Researcher: The target is a DUF3795 domain-containing protein from Chloroflexota.
Target sequence: MSVQTDGAKFVAPCGLYCGACPVFKASGDTALAQKLAQTLGIPPEQVNCLGCRAEKGHIKIMGEPVCPTYQCCIEQRGLQFCYQCEDFPCLKLAPCADKAQTLPHNTKVYNLVLLQKLGVEKWLDRAQQSWRQYFRSKKERGGDELIL
Starting antibody, HC and LC variable domains, each numbered sequentially: VH: DVQLQESGPSLVKPSQTLSLTCSVTGDSITKNHWSWIRKFPGNRLEYMGYVSSKGRAYYNPSLKSRISITRDTSKNQYYLDLNSVTTEDTATYYCANRLGIYWGQGTLVTVSA VL: DIVLTQSPATLSVTPGNSVSLSCRASQSVLNAVHWYQQKSHESPRLLIKYADTLESGIPSRFSGSGSGTDFTLSINSVETEDFGMYFCQQHYEQLSTFGGGTKLEIK

Modelled complex:
């Protein structure tokens, strides 16, 4: 069964594509939800996400804290994407080596610049790949070209 | 309790500059973004622009170089200057925060010879 | 520029009935549509933010829906105090625009 076709609503203010997130995908896949629940140490019924815009920044798998970036961009500044902000790029978007192998957060600024340049619709053509590019691509010594 | 109040002339002659003040009470203007919006005869609303919490202004392209939005943080006020007005600039002018939660009562400005 | 088209221009309704007001954007604005009410001699009043979120202090008979280009404000069981102008606003771009408005009047 195909996923919702209006994918633009799954592009987070911070530049992450929620539609590629395993927790989002688990909302429609009971087996995946059970697998992730074991890894996360939480009940399977809590392993779901409708995207950060639909969830209004609440992070269910962490006990419902509000994402600070969502709160800043949407609630406090009345923007839609962080690239629209006077302070872009800010410390909330800064890359960090901690957990970089398991979380996609270091991709945010790159994605936001592409979103600004291409627009949401054209960026969606590559949104699913943005997660795969980050977690699975390799670099050769001495080069910047990414190899999938 | 945040309150906004517009002040300025109710009558301006063509080719002159329309100048309005918005006085903000109940919070510092550095904690919000502040807009000017006008309503023409016939109930059409136009978003004119805003000044950010850091003092940077953003303007409706249709108003181009005629508009200036500035602020004075020591007086907790922000301002609209609209140059070279014509009778088509006759409208009720509102100040409001950018999120649209707080509005002034509006001031009718008539541009007439 | 993003153009918001509101329809109908005028909507006549008997109090107690329900109505829906339309706002269509010329391009996708995600969920970044706000709805305002403006009664005679009053300033605009924010009703709905981000397409579907009721502003504090607004009666629950007001609701909003939609995403992308098509948005709806619904008033369940219209009361006499609800008559007036209704405007949508896109908040997707840094500089917003307003729709042309719908006048809600007594039938």
């Amino acid at each position: 069964m195909s996923v919702q076709t209006d994918g633009a609503k799954f592009v987070a203010p911070c530049g992450l594509y929620c539609g590629a997130c395993p927790v989002f995908k688990a909302s429609g896949d009971t087996a995946l939800a059970q697998k992730l629940a074991q890894t996360l140490g939480i009940p399977p019924e809590q392993v779901n996400c409708l995207g950060c815009r639909a969830e209004k920044g609440h992070i269910k798998i962490m006990g419902e804290p509000v994402c600070p970036t969502y709160q800043c961009c949407i609630e406090q500044r009345g923007l839609q994407f962080c690239y629209q902000c006077e302070d872009f790029p800010c410390l909330k978007l800064a890359p960090c080596a901690d957990k970089a192998q398991t979380l996609p957060h270091n991709t945010k600024v790159y994605n936001l610049v592409l979103l600004q340049k291409l627009g949401v619709e054209k960026w969606l053509d590559r949104a699913q790949q943005s997660w795969r590019q980050y977690f699975r691509s390799k670099k050769e010594r001495g080069g910047d070209e990414l190899i999938l | 309790d945040v309150q906004l109040q517009e002040s300025g002339p109710s009558l301006v002659k063509p080719s002159q500059t329309l100048s309005l003040t918005c006085s903000v009470t109940g919070d510092s203007i550095t904690k919000n973004h502040w807009s000017w919006i006008r309503k023409f005869p016939g109930n059409r609303l136009e978003y004119m622009g805003y000044v950010s919490s850091k003092g940077r202004a953003y303007y409706n392209p249709s108003l181009k170089s005629r508009i200036s939005i500035t602020r004075d943080t020591s007086k907790n006020q922000y301002y609209l200057d609209l140059n070279s007005v014509t009778t088509e600039d006759t409208a009720t002018y509102y100040c409001a925060n950018r999120l649209g939660i707080y509005w002034g009562q509006g001031t009718l400005v008539t541009v007439s010879a | 520029d993003i153009v918001l088209t509101q329809s109908p221009a005028t909507l006549s309704v008997t109090p107690g009935n329900s109505v829906s007001l339309s706002c269509r954007a010329s391009q996708s604005v995600l969920n970044a549509v706000h709805w305002y009410q403006q009664k005679s001699h009053e300033s605009p009043r924010l009703l709905i933010k981000y397409a579907d979120t009721l502003e504090s202090g607004i009666p629950s008979r007001f609701s909003g829906s939609g995403s992308g280009t098509d948005f709806t404000l619904s008033i369940n069981s219209v009361e006499t105090e609800d008559f007036g102008m209704y405007f949508c606003q896109q908040h997707y771009e840094q500089l917003s625009t307003f729709g042309g408005g719908t006048k809600l009047e007594i039938k």
Structures and binding outcomes alike are computed here; none has been measured.

Researcher: The first mutant pairs HC Y58F, in CDR2, with LC K49T, in the framework. Would it bind the target any differently from the starting design?

Modeller: Yes, more weakly, by prediction, so the starting design stays the incumbent. Y58F removes a hydroxyl and K49T removes a positive charge. Neither the starting design nor the mutant has a predicted placement on the target that can be trusted, so contacts can't explain the drop or divide it between the two.

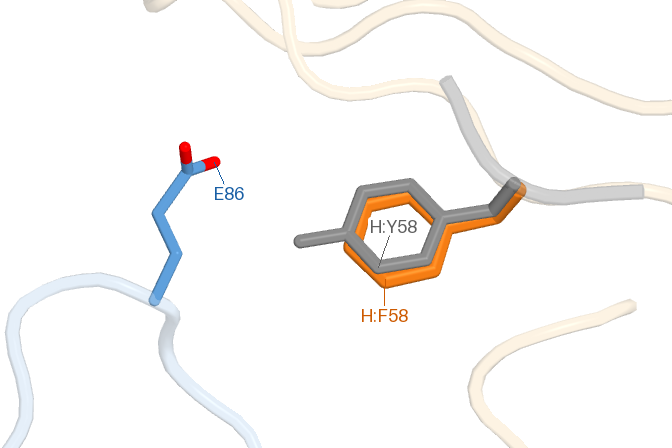
Close-up of HC Y58F, with the old side chain gray, the new one orange and target residue E86 blue. Only one of the repeated predictions is pictured each time, with dashes for its possible hydrogen bonds; a bond that most other predictions lack is treated as absent in the text.

Researcher: Next, HC R56K in CDR2 together with LC N31D in CDR1. True or false: this changes binding very little?

Modeller: False; binding is predicted to deteriorate, and the incumbent stands. R56K keeps the positive charge on a different side chain, while N31D swaps a neutral amide for a negative charge. With no dependable pose before or after, the reason stays open.

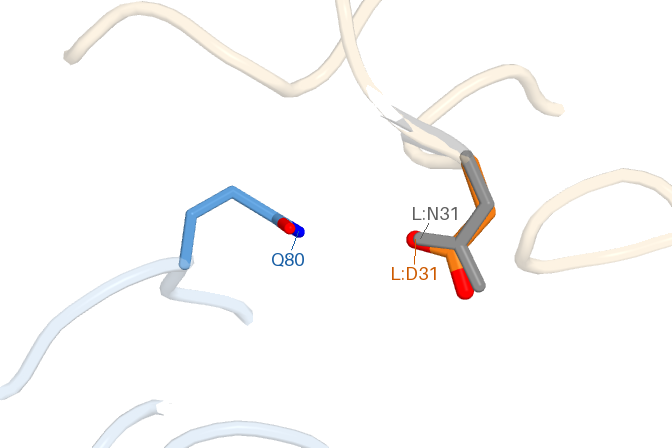
Close-up of LC N31D, with target residue Q80 drawn.

Researcher: Now two LC mutations, L30F in CDR1 and K49R in the framework. Is binding impaired?

Modeller: Yes, the prediction is impaired binding, and neither mutation is kept. L30F exchanges a branched greasy side chain for an aromatic ring; K49R preserves the charge that K49T removed. There is still no reliable interface to read, so the model doesn't show which change matters.

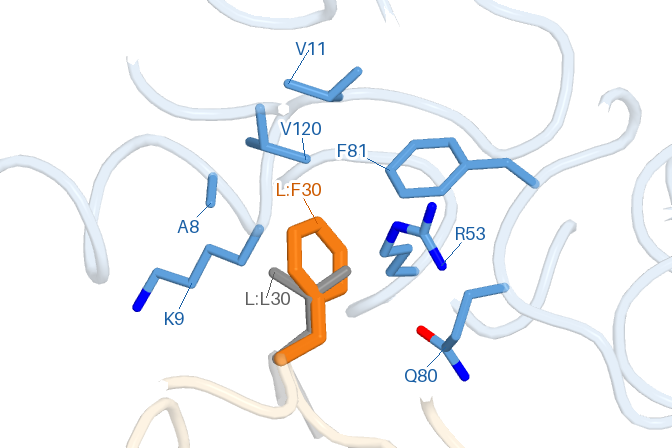
Close-up of LC L30F, with target residues A8, K9, V11, R53, Q80, F81 and V120 drawn.

Researcher: If HC Y58A in CDR2 is combined with LC Y92L in CDR3, what outcome do you anticipate?

Modeller: A decline, according to the model, leaving the starting design as the incumbent. Both mutations remove a tyrosine: alanine leaves only a stub, and leucine is greasy but has no ring or hydroxyl. The placement is again too uncertain to connect either loss to a target residue.

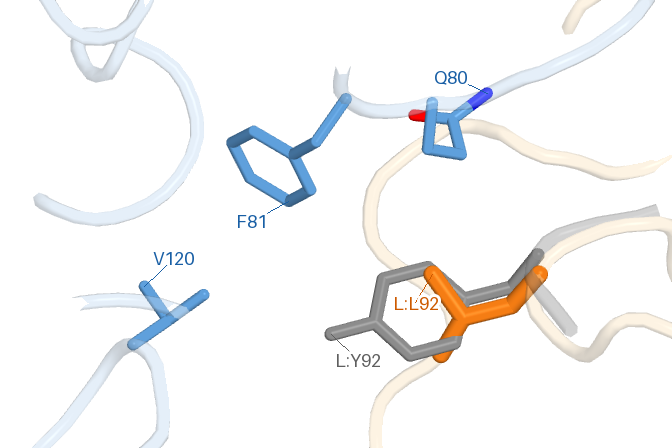
Close-up of LC Y92L, with target residues Q80, F81 and V120 drawn.

Researcher: Does the mutant with HC H33Y in CDR1 and HC L99V in CDR3 show enhanced affinity over the incumbent?

Modeller: Yes, predicted affinity is far higher, and this becomes the new incumbent, carrying both mutations. It also has a modelled pose clear enough to read. Y33 lies against the target's R77, and V99 makes light contact with E75, Q76, R77 and G78. Tyrosine is larger than histidine, which may give R77 more surface to rest on. The two mutations arrive together, though, so the gain can't be assigned to either.

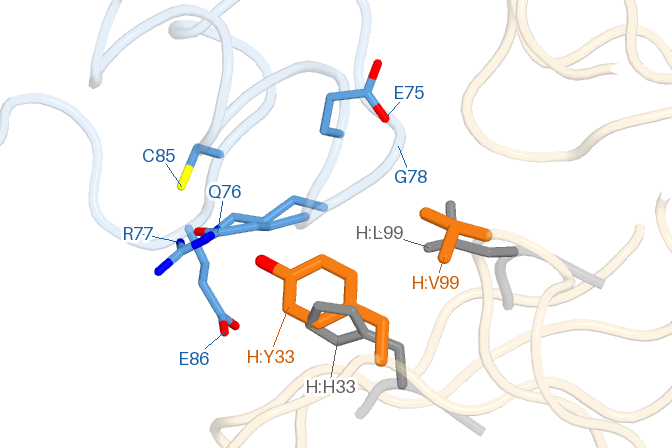
Close-up of HC L99V and HC H33Y, with target residues E75, Q76, R77, G78, C85 and E86 drawn.

Researcher: From that incumbent, take HC K54Y in CDR2 plus HC R98T in CDR3. Does it bind more tightly or more loosely?

Modeller: Far more loosely, by prediction, so K54 and R98 stay. In the incumbent, K54 lies along E86, hydrogen-bonds to it through its backbone and forms a salt bridge with D87. The side chain of R98 hydrogen-bonds to the backbone of R77 and G78. The mutant has no dependable pose. Losing K54's positive charge beside two acidic residues is a plausible contributor, but R98T may matter just as much.

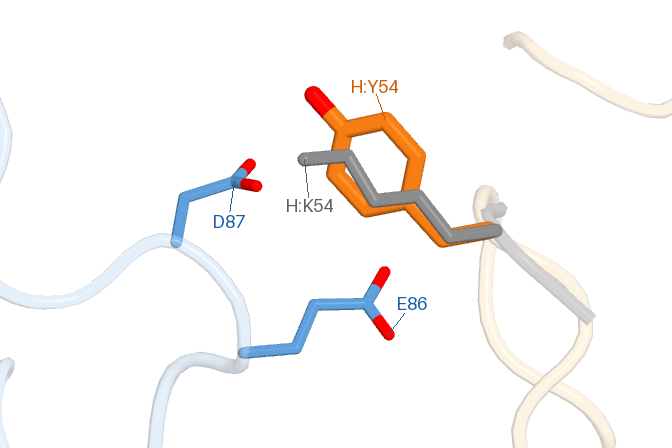
Close-up of HC K54Y, laid onto the earlier design's pose, with target residues E86 and D87 drawn.

Researcher: Would HC V99L and LC H91G, both in CDR3 loops, leave the binder binding any differently from the incumbent?

Modeller: Yes, more weakly in the model, so the incumbent keeps V99 and H91. L99 still grazes the same four residues, E75, Q76, R77 and G78. At LC 91, the backbone hydrogen bond to Q80 gives way to a slight touch. Elsewhere, LC L30 leaves K9 and R53 for F81, and LC N31 loses its hydrogen bond to the backbone of R53. LC A32 gains contact with Q80, and LC Y92 gains a backbone hydrogen bond to Q84. Glycine's lack of a side chain may contribute, but the pair can't be separated.

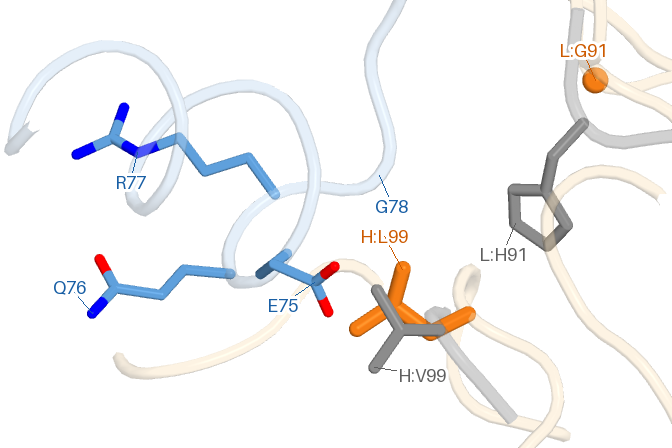
Close-up of HC V99L and LC H91G, with target residues E75, Q76, R77 and G78 drawn.

Researcher: HC K54 again, this time K54P, alongside LC Y50I in CDR2. True or false: binding changes very little?

Modeller: False; binding is predicted to deteriorate badly, and the mutant is dropped. K54 supplies the contacts with E86 and D87 already described, while LC Y50 rests on I74 and hydrogen-bonds to its backbone. The mutant's pose can't be trusted. Proline carries no charge, and isoleucine's side chain can't hydrogen-bond, so either loss could hurt.

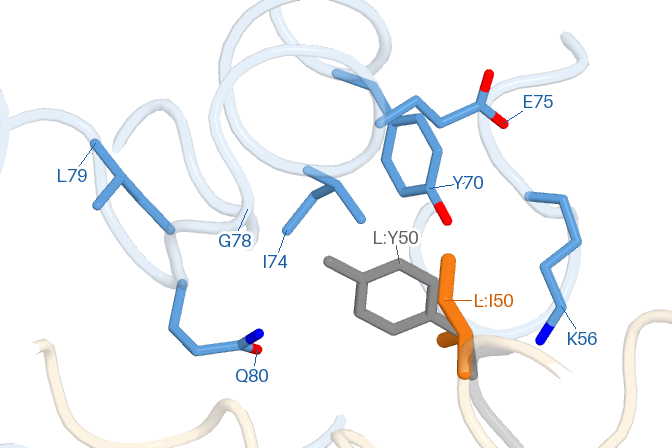
Close-up of LC Y50I, with target residues K56, Y70, I74, E75, G78, L79 and Q80 drawn.

Researcher: A single mutation now: HC S53R, in CDR2. Is binding impaired?

Modeller: Yes, severely, by prediction, and S53 is retained. In the incumbent, this small serine hydrogen-bonds to E86. Arginine's positive charge might seem suited to an acidic neighbour, yet the mutant has no trustworthy placement. Arginine's much greater size is a possible reason. Since nothing else changes, the predicted loss does belong to S53R.

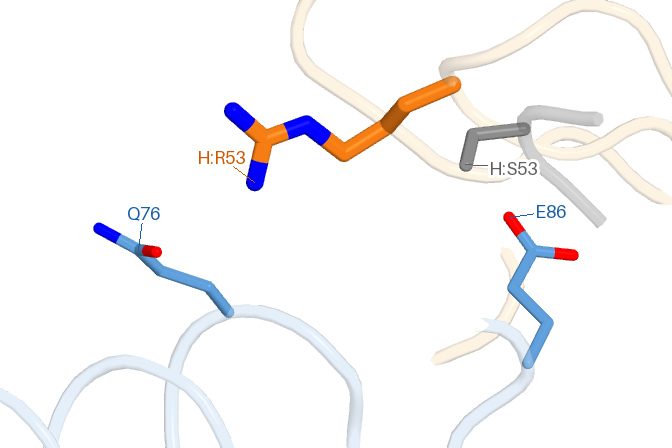
Close-up of HC S53R, with target residues Q76 and E86 drawn.

Researcher: If you try LC L30E with LC A32H, both in CDR1, what do you expect for binding?

Modeller: A large decline, so the incumbent is unchanged. L30 nestles against A8, K9 and R53, while A32 only brushes Q80. Once both are replaced, the modelled pose is no longer reliable. Glutamate could in principle attract K9 and R53, but it gives up leucine's greasy surface, which may count for more. The larger histidine at 32 could equally be responsible.

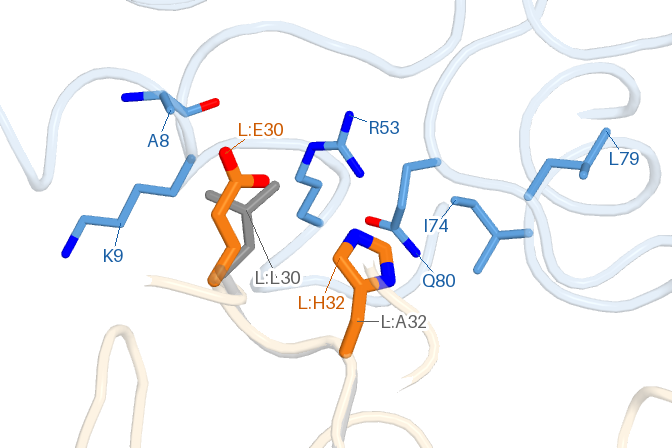
Close-up of LC L30E and LC A32H, laid onto the earlier design's pose, with target residues A8, K9, R53, I74, L79 and Q80 drawn.

Researcher: Does LC T53I, a lone mutation in CDR2, show enhanced affinity over the incumbent?

Modeller: No, predicted affinity is diminished, and T53 stays. Locally the contact grows: threonine only skims K56, whereas isoleucine lies against it. LC A32 also gains contact with Q80. Against that, HC S53 loses its hydrogen bond to E86, LC L30 loses K9, and LC N31 loses the backbone of R53. Isoleucine gives lysine a greasy surface but no polar partner, which may be why the extra contact doesn't pay.

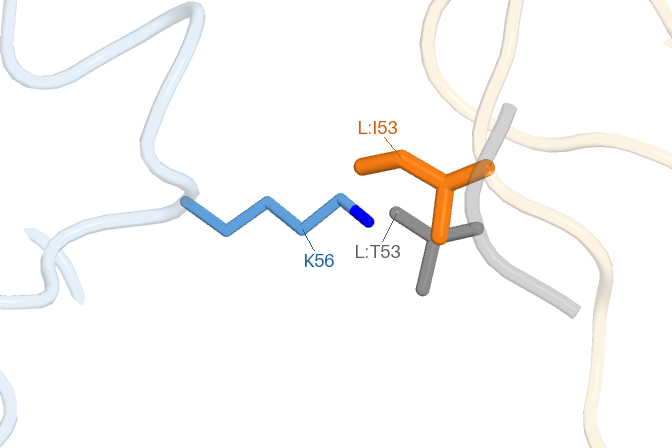
Close-up of LC T53I, with target residue K56 drawn.

Researcher: LC H91F, in CDR3, is also made alone. Is this mutant the tighter or the looser binder?

Modeller: Much looser, in the prediction, so H91 remains. In the incumbent its backbone hydrogen-bonds to Q80, but the mutant yields no pose worth reading. Phenylalanine's ring is larger and greasier than histidine's, and its bulk may not fit here.

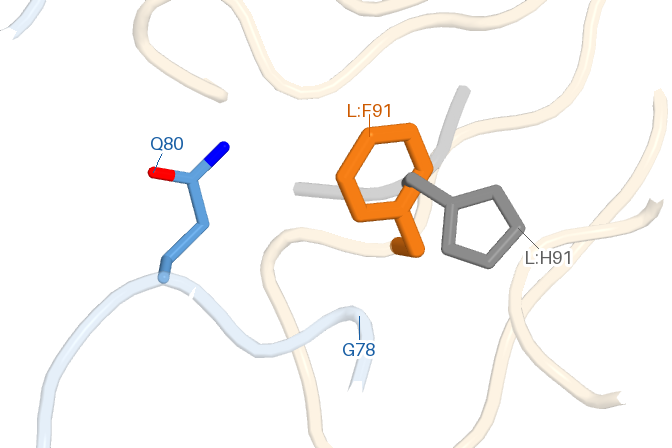
Close-up of LC H91F, with target residues G78 and Q80 drawn.

Researcher: Then HC Y33L in CDR1 with HC S52Q in CDR2. Would this mutant bind any differently from the incumbent?

Modeller: Yes, more strongly, by prediction, and both mutations carry forward in a new incumbent. L33 keeps Y33's contact with R77 and adds L79. S52 hydrogen-bonds to E86; Q52's side chain instead reaches the backbone of Q84 and E86 and lies against C85 and E86. Nearby, the backbones of HC G55 and R56 gain hydrogen bonds to E86, and HC S53 switches from E86 to D87. HC R98 loses its bond to the backbone of R77, and LC N31 loses the one to R53. Leucine meeting leucine and a longer polar side chain at 52 both make sense, but this mutant doesn't separate them.

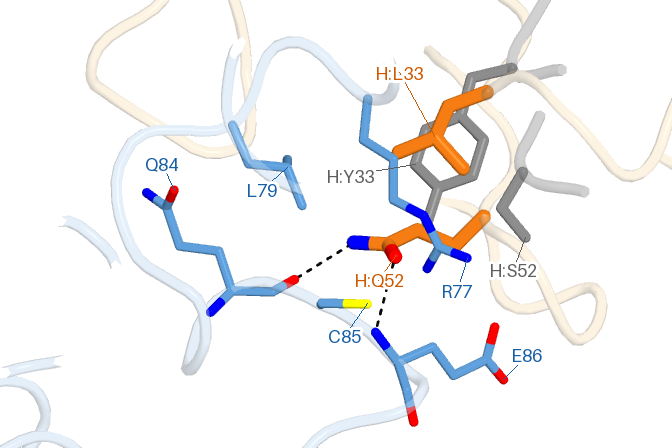
Close-up of HC S52Q and HC Y33L, with target residues R77, L79, Q84, C85 and E86 drawn.

Researcher: Position 52 again: HC Q52R, with LC Y92H in CDR3. True or false: little changes?

Modeller: False; a steep loss of binding is predicted, and the incumbent keeps Q52 and Y92. The incumbent has Q52's side-chain hydrogen bonds to the backbone of Q84 and E86, plus a backbone hydrogen bond from Y92 to Q84. Neither can be placed with confidence in the mutant. Arginine's charge near E86 evidently doesn't rescue the pair, and the contacts don't reveal which mutation does the damage.

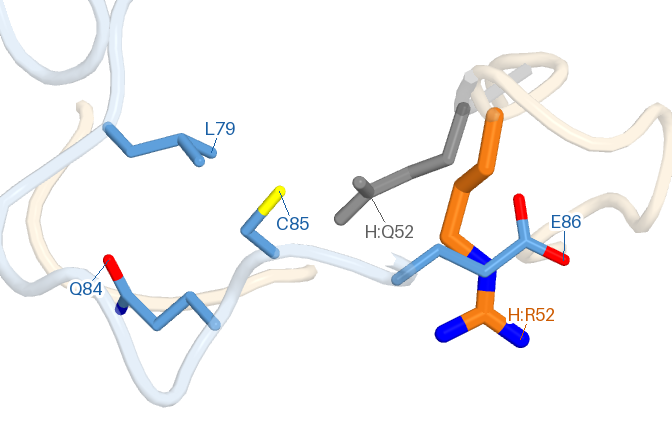
Close-up of HC Q52R, with target residues L79, Q84, C85 and E86 drawn.

Researcher: And HC Q52S by itself, which restores the earlier serine while L33 stays. Is binding impaired?

Modeller: Yes, it's predicted to be impaired, so Q52 stays. S52 still hydrogen-bonds to E86 and rests against it, but the bonds to the backbone of Q84 and E86 disappear, as does the contact with C85. L33 also loses L79, G55 loses its bond to E86, and S53 returns from D87 to E86. New hydrogen bonds from HC R98 to the backbone of R77 and from LC H91 to that of G78 don't compensate. Serine is probably too short to reach what glutamine reaches. This isolates a predicted benefit for Q52 when L33 is present.

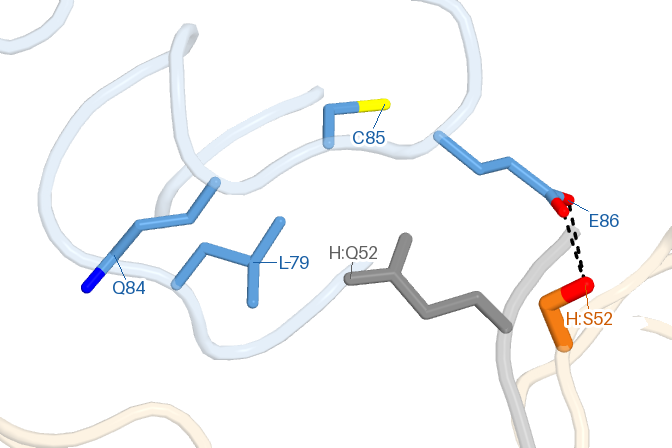
Close-up of HC Q52S, with target residues L79, Q84, C85 and E86 drawn.

Researcher: If LC H91L is tried alone in CDR3, what outcome do you anticipate?

Modeller: An improvement, by prediction, and L91 enters the incumbent. H91 touches G78 and Q80 only lightly here, whereas L91 settles against G78. The salt bridge between HC K54 and D87 drops out of the model, yet the balance is still favourable. Leucine's compact greasy side chain may suit this spot better than a polar ring.

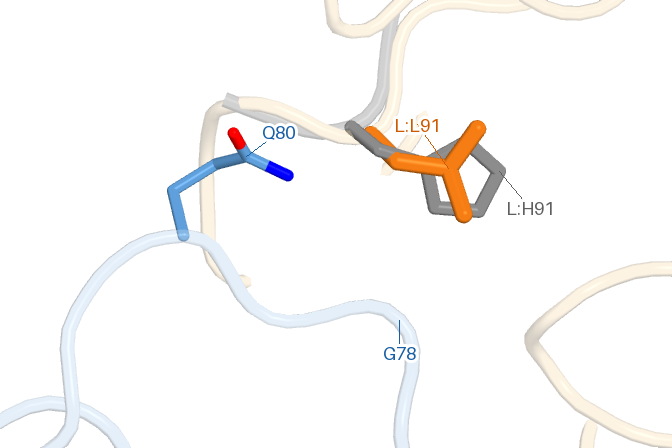
Close-up of LC H91L, with target residues G78 and Q80 drawn.

Researcher: Which design ends up as the overall best, and how does it differ from the start?

Modeller: The last incumbent, with HC H33L, S52Q and L99V plus LC H91L. It is predicted to bind far better than the starting design, with a confidently modelled interface.
Final design: VH: DVQLQESGPSLVKPSQTLSLTCSVTGDSITKNLWSWIRKFPGNRLEYMGYVQSKGRAYYNPSLKSRISITRDTSKNQYYLDLNSVTTEDTATYYCANRVGIYWGQGTLVTVSA VL: DIVLTQSPATLSVTPGNSVSLSCRASQSVLNAVHWYQQKSHESPRLLIKYADTLESGIPSRFSGSGSGTDFTLSINSVETEDFGMYFCQQLYEQLSTFGGGTKLEIK

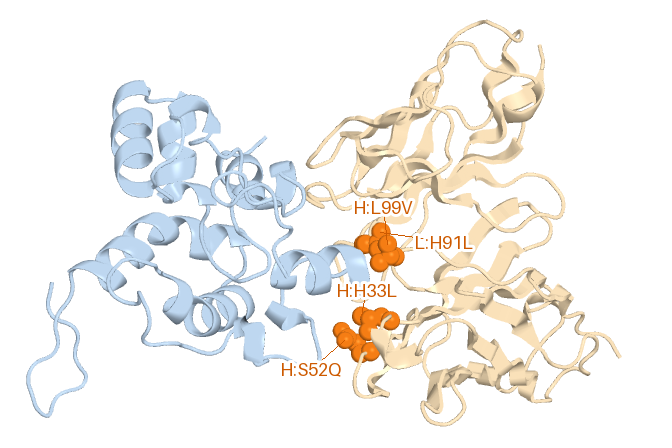
The whole final complex, with the target pale blue, the binder pale orange and the side chains that differ from the start shown as orange spheres.

Researcher: So what does this target want from a binder?

Modeller: The predictions favour an HC CDR2 that follows the target's Q84 to D87 stretch closely. Position 52 wants a neutral polar side chain long enough to reach the backbone there: glutamine beats serine in a direct comparison, and arginine fails, though alongside another mutation. Position 53 favours small serine over arginine. K54 is best left alone, since both replacements fare far worse, each with a partner mutation.

Around R77 to L79, leucine at HC 33 and valine at HC 99 look favourable, though neither is tested alone. R98 hydrogen-bonds to the backbone of G78 in the final model, and its one replacement, also paired, does badly. LC 91 is the clearest case: leucine improves on histidine, phenylalanine is far worse, and glycine is worse in a pair.

On the rest of LC, the model favours greasy L30 against A8 and R53, small A32 beside Q80, and Y50 on I74. K49 pairs with the acidic E75, and D52 with the basic K56, where T53 also hydrogen-bonds and isoleucine is worse. The evidence on L30, A32, Y50 and K49 comes only from paired mutations, so it is suggestive. The main things to avoid are bulk at HC 53 or LC 91, and trusting charge alone: arginine near E86 doesn't help at HC 52 or 53.